Changing a minibinder against MntR, side chain by side chain

A phenylalanine sits on a loop near the C-terminal end of MntR, a transcriptional regulator from Akkermansia. Its aromatic ring is part of a site that also offers helical leucines and isoleucines and several charged side chains. Our 80-residue minibinder meets this site with two helices.

Target sequence: MLELTKSNEDYLEAIGLLSEKNGTAQVRDIAEMLKVKMPSVTSAVKQLADMGLVEYTQYAPVKLTPQGRRIAGKIIVSHGILFDFLREELALPEERANEVACQIEHIMTFEEIEKLRSCRIRPFEGGEENSAK

Starting binder: MSEVEKIKALGRRVAAESDKRSQRLVDEFVASSSRKEKLRIIKKIVANVELKHAELGALNKELRKEKKRERRRSGGHSHQ

The predicted pose of the binder on its target:
């Protein structure tokens, strides 16, 4: 129903992560995480508020609405699934796996990404060494 | 080289070759400017990983069979 841009999803993910980690999503912390200026954050947060995904008032932390929390949660889970897939199945370095995961999460549905979870199996038994990572 | 060691060596080669193919596909994904092309490349990566898992799964079964065969040969000469 809602059509989110890549920018919208990046901001929702940051807000969701900050809310889980720190209990709040301060504009300053969002700007630092996304490496953008605070006016850009304020503009994006107002857009998300217009979509019913966050609550924003001046001088208060950004708060997810129930719908915003649901969408941010799916984005966060999707990123984790993609990151783990790229690290464990493709042996990409951490920084590159994170970058590629961010690119993929905007072009696949949550359901498609979840199928990557089922592609994971135990390491080859013949190795008996830790080769999963 | 024992049969167990041959199976282990084959498994390592299967995994390494699959990982190389997937890493090249990731390079293509990053270089692509088209959403349609990026999605096509992702499907290839998934298919390659699924093939790897199927091949390694089959080798795991053969490895377990060969390890049991080796144990029975060792124990089959037991006087008790």
């Amino acid at each position: 129903m809602l059509e989110l841009t890549k920018s919208n999803e990046d901001y929702l993910e940051a807000i969701g992560l900050l809310s889980e980690k720190n209990g709040t999503a301060q504009v300053r912390d969002i700007a630092e995480m996304l490496k953008v200026k605070m006016p850009s954050v304020t503009s994006a947060v107002k857009q998300l508020a217009d979509m019913g995904l966050v609550e924003y008032t001046q001088y208060a932390p950004v708060k997810l609405t129930p719908q915003g929390r649901r969408i941010a949660g799916k984005i966060i889970v999707s990123h984790g699934i993609l990151f783990d897939f790229l690290r464990e199945e493709l042996a990409l370095p951490e920084e590159r796996a994170n970058e590629v995961a961010c690119q993929i999460e905007h072009i696949m549905t949550f359901e498609e990404i979840e199928k990557l979870r089922s592609c994971r199996i135990r390491p080859f038994e013949g190795g008996e060494e830790n080769s999963a990572k | 080289m024992s049969e167990v060691e041959k199976i282990k060596a084959l498994g390592r080669r299967v995994a390494a070759e699959s990982d190389k193919r997937s890493q090249r596909l990731v390079d293509e994904f990053v270089a692509s400017s088209s959403r349609k092309e990026k999605l096509r490349i992702i499907k290839k990566i998934v298919a390659n990983v699924e093939l790897k898992h199927a091949e390694l799964g089959a080798l795991n079964k053969e490895l377990r069979k060969e390890k049991k065969r080796e144990r029975r040969r060792s124990g089959g000469h037991s006087h008790q």

Every structure and outcome here is computed, so treat each as plausible but untested by experiment. Each mutant is built on the running best, initially the starting binder, and compared with it. Changes are always in the binder.

What happens with glutamate in place of Lys38, tyrosine in place of Leu39 and aspartate in place of Ile45? On the second helix, Lys38 hydrogen-bonds to target Gln103, Lys38 and Leu39 touch target Ile107, and Ile45 rests against target Phe85 and Leu90.

Prediction: The mutant ranks far worse, with no reliable bound arrangement. Burying a charge at position 45 is a plausible cause, though any of the three changes could contribute.

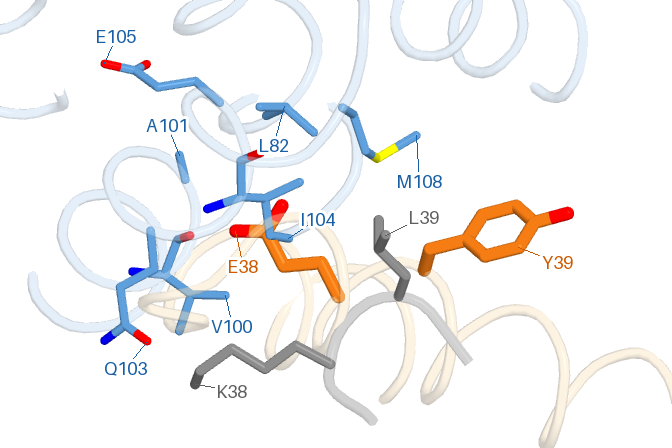
Tyrosine in place of Leu39 and glutamate in place of Lys38, overlaid on the earlier pose near target Gln103 and Ile104, with old side chains gray, new ones orange and target residues blue. Dashes in these pictures mark polar contacts in a single prediction; the text goes by what most predictions agree on, which may be fewer bonds.

What about threonine in place of Ile45, glutamine in place of Glu50 and glutamate in place of Lys52? Ile45 touches target Phe85 and Leu90, Glu50 grazes target Cys119, and Lys52 forms a salt bridge with target Glu89.

Prediction: This one comes out far behind and cannot be placed with confidence. Lost hydrophobic contact and repulsion from target Glu89 may both play a part.

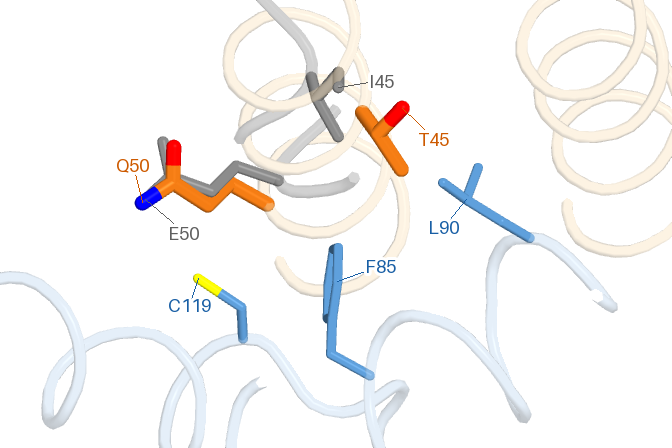
Threonine in place of Ile45 and glutamine in place of Glu50, with target Phe85, Leu90 and Cys119.

How does serine in place of Leu56 fare? This second-helix leucine lies against the target's loop phenylalanine, Phe124.

Prediction: It ranks worse, and its pose is uncertain. Small, polar serine probably covers the ring poorly.

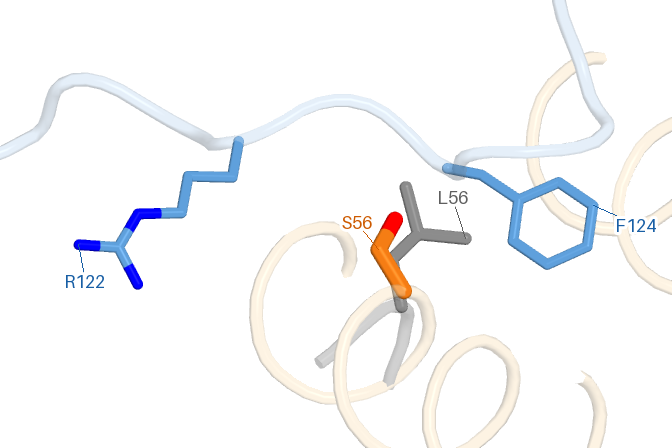
Serine in place of Leu56, with target Arg122 and Phe124.

And valine in place of Leu56, at the same contact with target Phe124?

Prediction: Valine also comes out behind, without a settled pose. Being hydrophobic seems insufficient here, so leucine's reach and shape may matter.

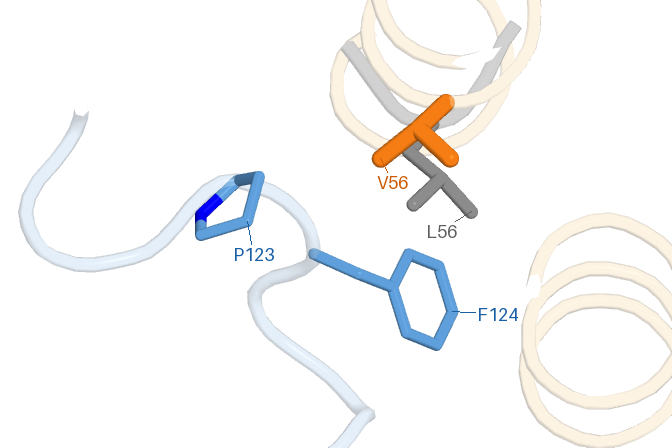
Valine in place of Leu56, with target Pro123 and Phe124.

What does proline in place of Leu59 do? One turn further along, this leucine also touches target Phe124.

Prediction: The change is predicted to be damaging, and no clear complex emerges. Proline lacks a backbone NH for hydrogen bonding and probably distorts the helix.

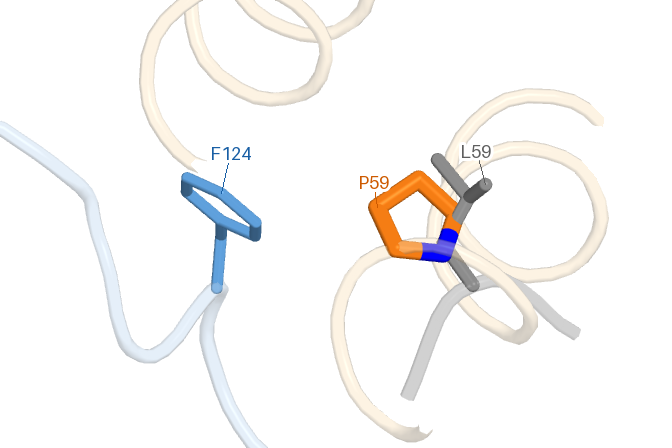
Proline in place of Leu59, with target Phe124.

What follows from lysine in place of Asp27, isoleucine in place of Phe29 and aspartate in place of Lys67? On the first helix, Asp27 pairs with target Arg96, while Phe29 contacts target Val100, Gln103, Ile104 and Ile107. Lys67 has no lasting contact.

Prediction: The mutant ranks worse and its placement is unreliable. A positive charge facing target Arg96 is one suspect, but is not tested alone.

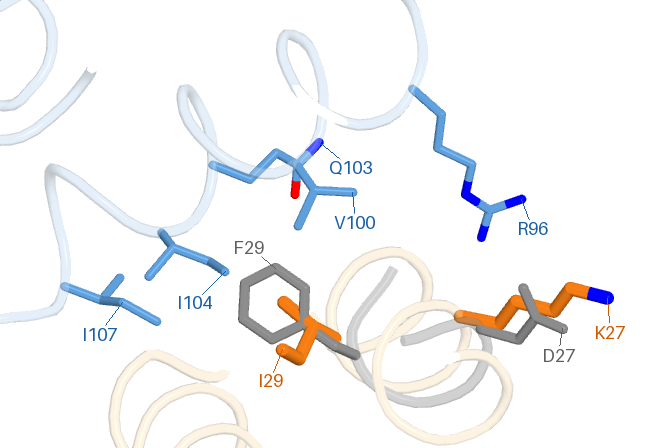
Isoleucine in place of Phe29 and lysine in place of Asp27, with target Arg96, Val100 and Ile104.

How about phenylalanine in place of both Val26 and Leu59, with methionine in place of Leu63? Val26 touches target Leu92, Leu59 meets target Phe124, and Leu63 brushes target Glu125 and Gly126.

Prediction: The trio comes out behind, with no dependable pose. The two new rings may crowd the interface.

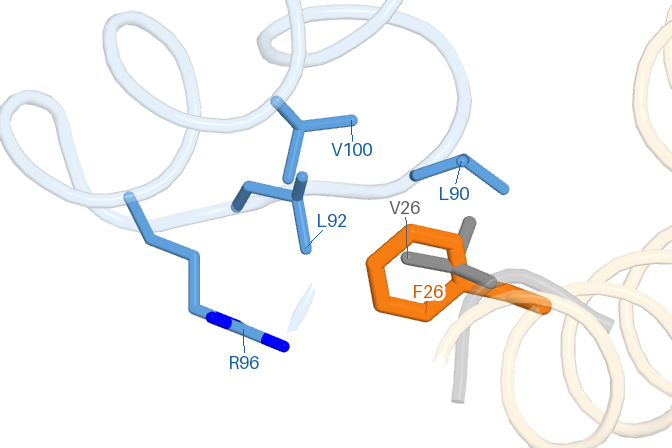
Phenylalanine in place of Val26, with target Leu90, Leu92, Arg96 and Val100.

What is the effect of glutamate in place of His53? This second-helix histidine hydrogen-bonds to target Glu89 and the backbone of target Cys119, and leans on target Ile121.

Prediction: It ranks worse, leaving the pose in doubt. Repulsion from target Glu89 is a likely reason.

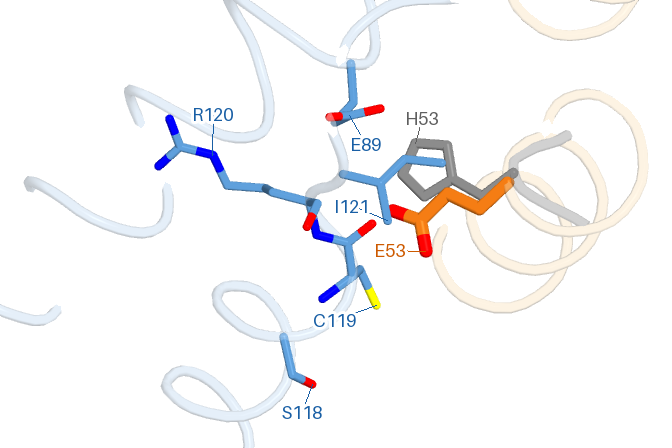
Glutamate in place of His53, overlaid on the earlier pose near target Glu89, Cys119 and Ile121.

What of phenylalanine in place of His53, together with glutamate in place of Asp27 and arginine in place of Lys67? His53 bonds to target Glu89 and Cys119, Asp27 pairs with target Arg96, and Lys67 has no regular partner.

Prediction: The combination is predicted to be damaging, with no convincing pose. Both charges are preserved, so suspicion falls on phenylalanine, which cannot make histidine's hydrogen bonds, although the other changes are not cleared.

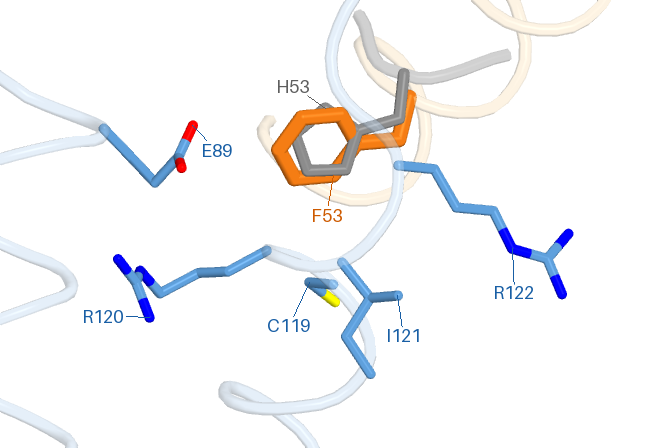
Phenylalanine in place of His53, with target Glu89, Cys119 and Ile121.

What happens with lysine in place of Glu3, tyrosine in place of Ser18 and isoleucine in place of Val46? The first two, on the first helix, make no stable target contact, while Val46 on the second touches target Leu116.

Prediction: This mutant comes out ahead and becomes the running best. Ile46 still meets target Leu116, and Lys3 and Tyr18 remain unengaged. Elsewhere, binder Arg12 gains a hydrogen bond to the backbone of target Gly126, and binder Lys52 loses its salt bridge. Isoleucine may fill the space more fully, but the credit belongs to the set.

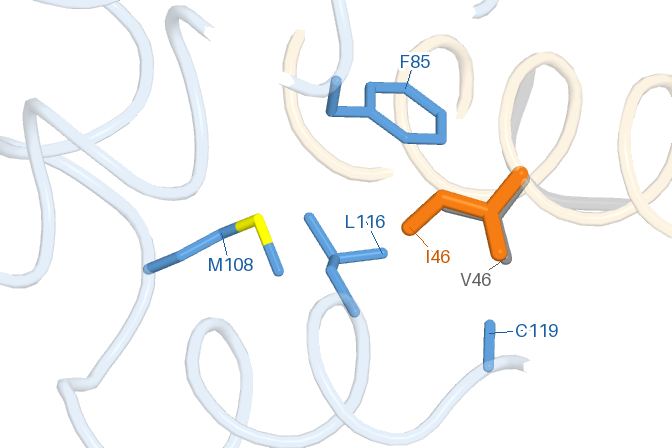
Isoleucine in place of Val46, with target Phe85, Met108 and Leu116.

How does arginine in place of Glu50 fare? The glutamate, on the second helix, only skims target Cys119.

Prediction: It ranks better and is carried forward. Arg50 makes no persistent target contact, so contacts do not explain the gain. Its charge might suit a site rich in glutamates.

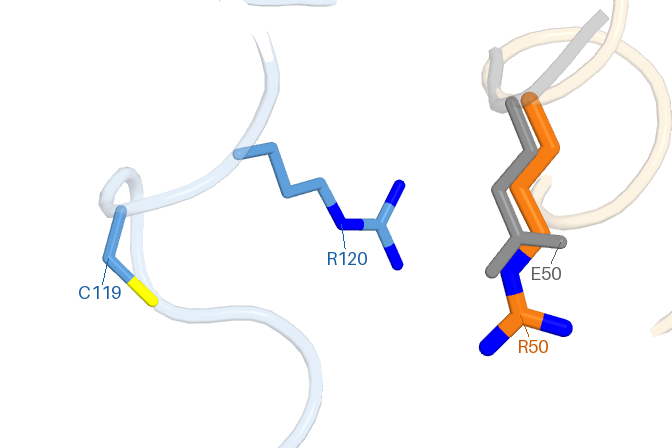
Arginine in place of Glu50, with target Cys119 and Arg120.

What about isoleucine in place of Arg35, which lies against target Ile107 early in the second helix?

Prediction: The mutant ranks about level and is not kept. Ile35 holds the same contact, while binder Leu39 and Arg50 pick up target Ile107 and Cys119 respectively. The charge at position 35 appears dispensable.

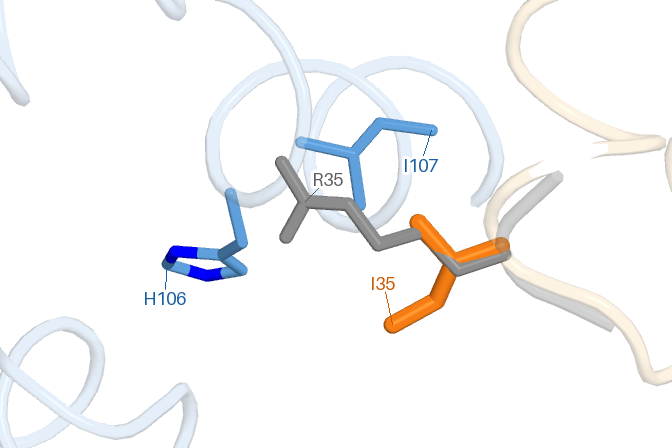
Isoleucine in place of Arg35, with target His106 and Ile107.

What does valine in place of Phe29 do? The ring spans target Val100, Gln103, Ile104 and Ile107.

Prediction: The change is predicted to be tolerated, with no real gain, so Phe29 stays. Val29 reaches only target Ile104. Binder Val26 gains target Val100, binder Lys38 trades its bond to target Gln103 for contact with Ile107, and binder Lys52 bonds to the backbone of target Glu89. These adjustments may offset the missing ring.

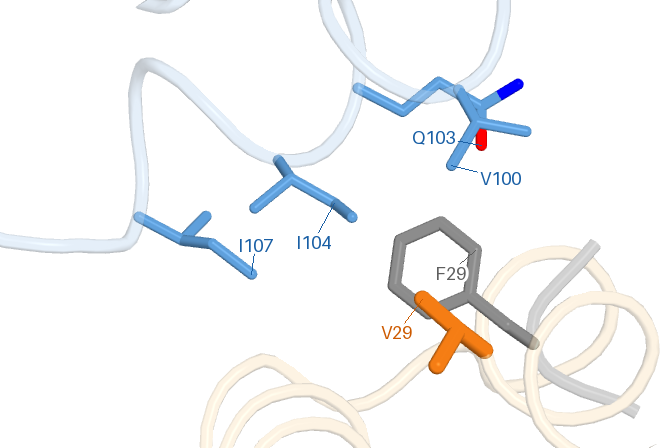
Valine in place of Phe29, with target Val100, Gln103, Ile104 and Ile107.

And glycine in place of Ser22, a first-helix residue resting on target Leu90?

Prediction: Glycine comes out ahead and joins the running best. It hardly reaches target Leu90, but binder Val26 now touches target Val100, and binder Lys38 and Leu39 touch target Ile107. Glycine usually destabilizes helices, yet removing this side chain may let the binder settle closer.

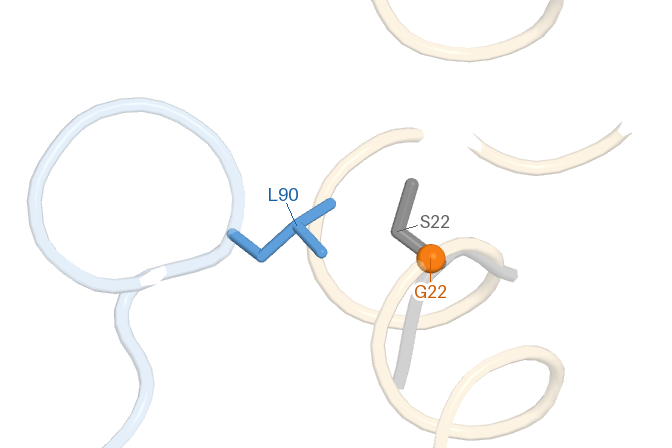
Glycine in place of Ser22, with target Leu90.

What is the effect of tyrosine in place of Val49? Midway along the second helix, this valine sits against target Phe85 and Glu89.

Prediction: The mutant ranks far worse, with no trustworthy pose. There is probably too little room for the ring.

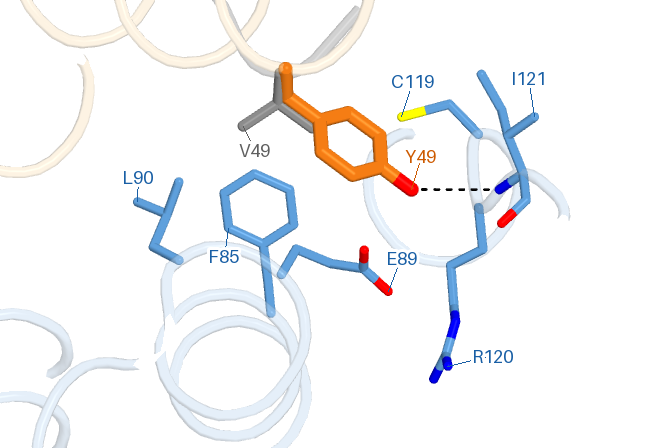
Tyrosine in place of Val49, with target Phe85, Glu89 and Leu90.

What follows from glutamate in place of Phe29, valine in place of Ile46 and arginine in place of His53? Phe29 covers the patch around target Ile104, Ile46 touches target Leu116, and His53 now touches and hydrogen-bonds to target Glu89.

Prediction: The result is roughly a tie, and the running best stands. Glu29 hydrogen-bonds to target Gln103 and touches Ile104, Val46 makes only glancing contacts, and Arg53 lies against target Cys119 and Ile121. Binder Lys52 loses the salt bridge to target Glu89 that it has in the running best. Gains and losses may cancel.

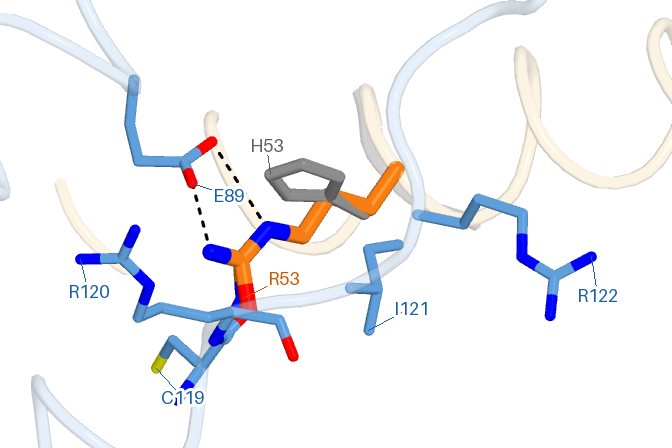
Arginine in place of His53, with target Glu89, Cys119 and Ile121.

How does glutamine in place of Arg35 fare? At this stage the arginine touches target Ile107 and hydrogen-bonds to its backbone.

Prediction: It ranks about the same, so Arg35 remains. Gln35 keeps the contact without the hydrogen bond, and binder Leu59 loses touch with target Phe124. Position 35 looks permissive.

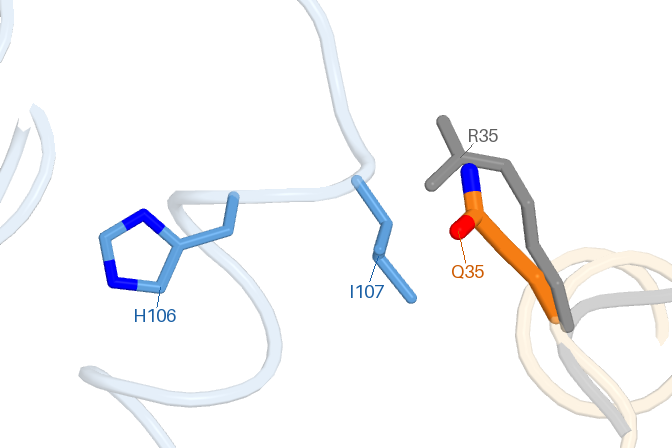
Glutamine in place of Arg35, with target His106 and Ile107.

What about methionine in place of Gln23, arginine in place of Ile42 and phenylalanine in place of Leu56? Gln23 bonds to the backbone of target Leu90, Ile42 nestles among target Ile104, Ile107 and Met108, and Leu56 meets target Phe124.

Prediction: The set is predicted to be severely damaging, and the pose is unresolved. A charge in the hydrophobic cluster around position 42 is a likely cause, though the other changes could add to it.

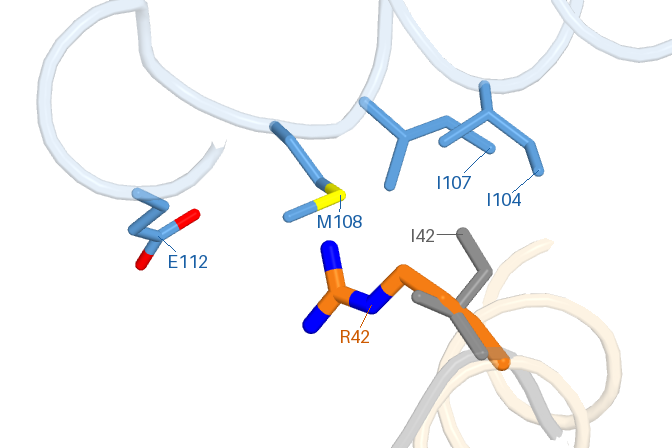
Arginine in place of Ile42, with target Ile104, Ile107 and Met108.

What happens with methionine in place of Ala15, asparagine in place of Asp19 and arginine in place of Leu39? On the first helix, Ala15 has no lasting contact and Asp19 grazes target Glu89, Leu90 and Ala91. Leu39 touches target Ile107.

Prediction: The combination is predicted to be advantageous, and all three changes are kept. Met15 reaches target Phe124 and Asn19 rests on target Leu90. Arg39 still touches target Ile107, bonds to its backbone and forms a salt bridge with target Glu112. Binder Arg35 gains a bond to the backbone of target His106, while binder Arg50 loses a contact with target Cys119. Each change plausibly helps, but none is isolated.

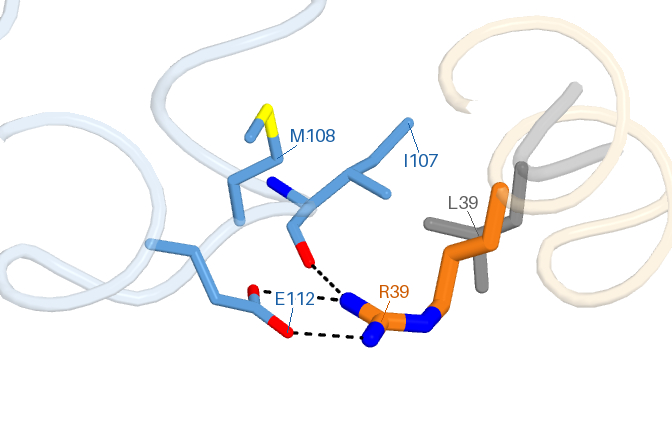
Arginine in place of Leu39, with target Ile107, Met108 and Glu112.

That mutant is the overall best, ranking far better than the start, with a confidently predicted interface. It carries Lys3, Met15, Tyr18, Asn19, Gly22, Arg39, Ile46 and Arg50.

Final binder: MSKVEKIKALGRRVMAEYNKRGQRLVDEFVASSSRKEKRRIIKKIIANVRLKHAELGALNKELRKEKKRERRRSGGHSHQ

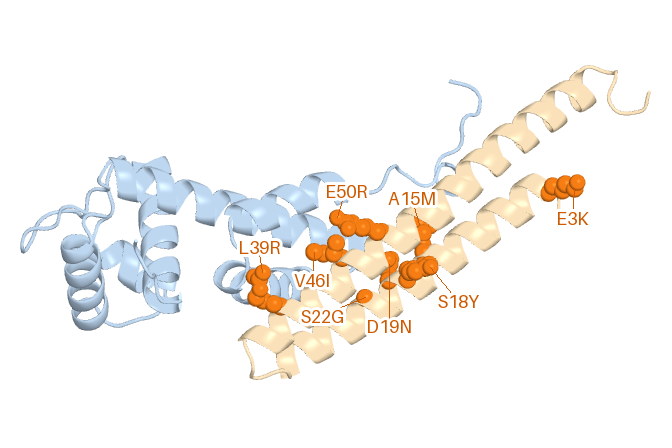
The whole final complex, with the target pale blue, the binder pale orange and side chains that differ from the start as orange spheres.

The predictions favor a stripe of aliphatic side chains along the binder's second helix: Ile42 against target Ile104 and Met108, Ile45 and Val49 against target Phe85, Ile46 against target Leu116, and Leu56 and Leu59 against target Phe124. From the first helix, Met15 joins them at that ring and Val26 covers target Leu92.

Around this core, the favored design pairs binder Asp27 with target Arg96, binder Lys52 and His53 with target Glu89, and binder Arg39 and Arg64 with target Glu112 and Glu125. Glycine at binder position 22 and arginine at 50 each help alone, while positions 29 and 35 accept some variety.

The clearest things to avoid in the binder are a large ring at 49, a negative charge at 53, a shorter side chain at 56 and proline at 59. Polar or charged residues at 42 and 45 also look costly in the predictions, though that evidence comes only from combined changes.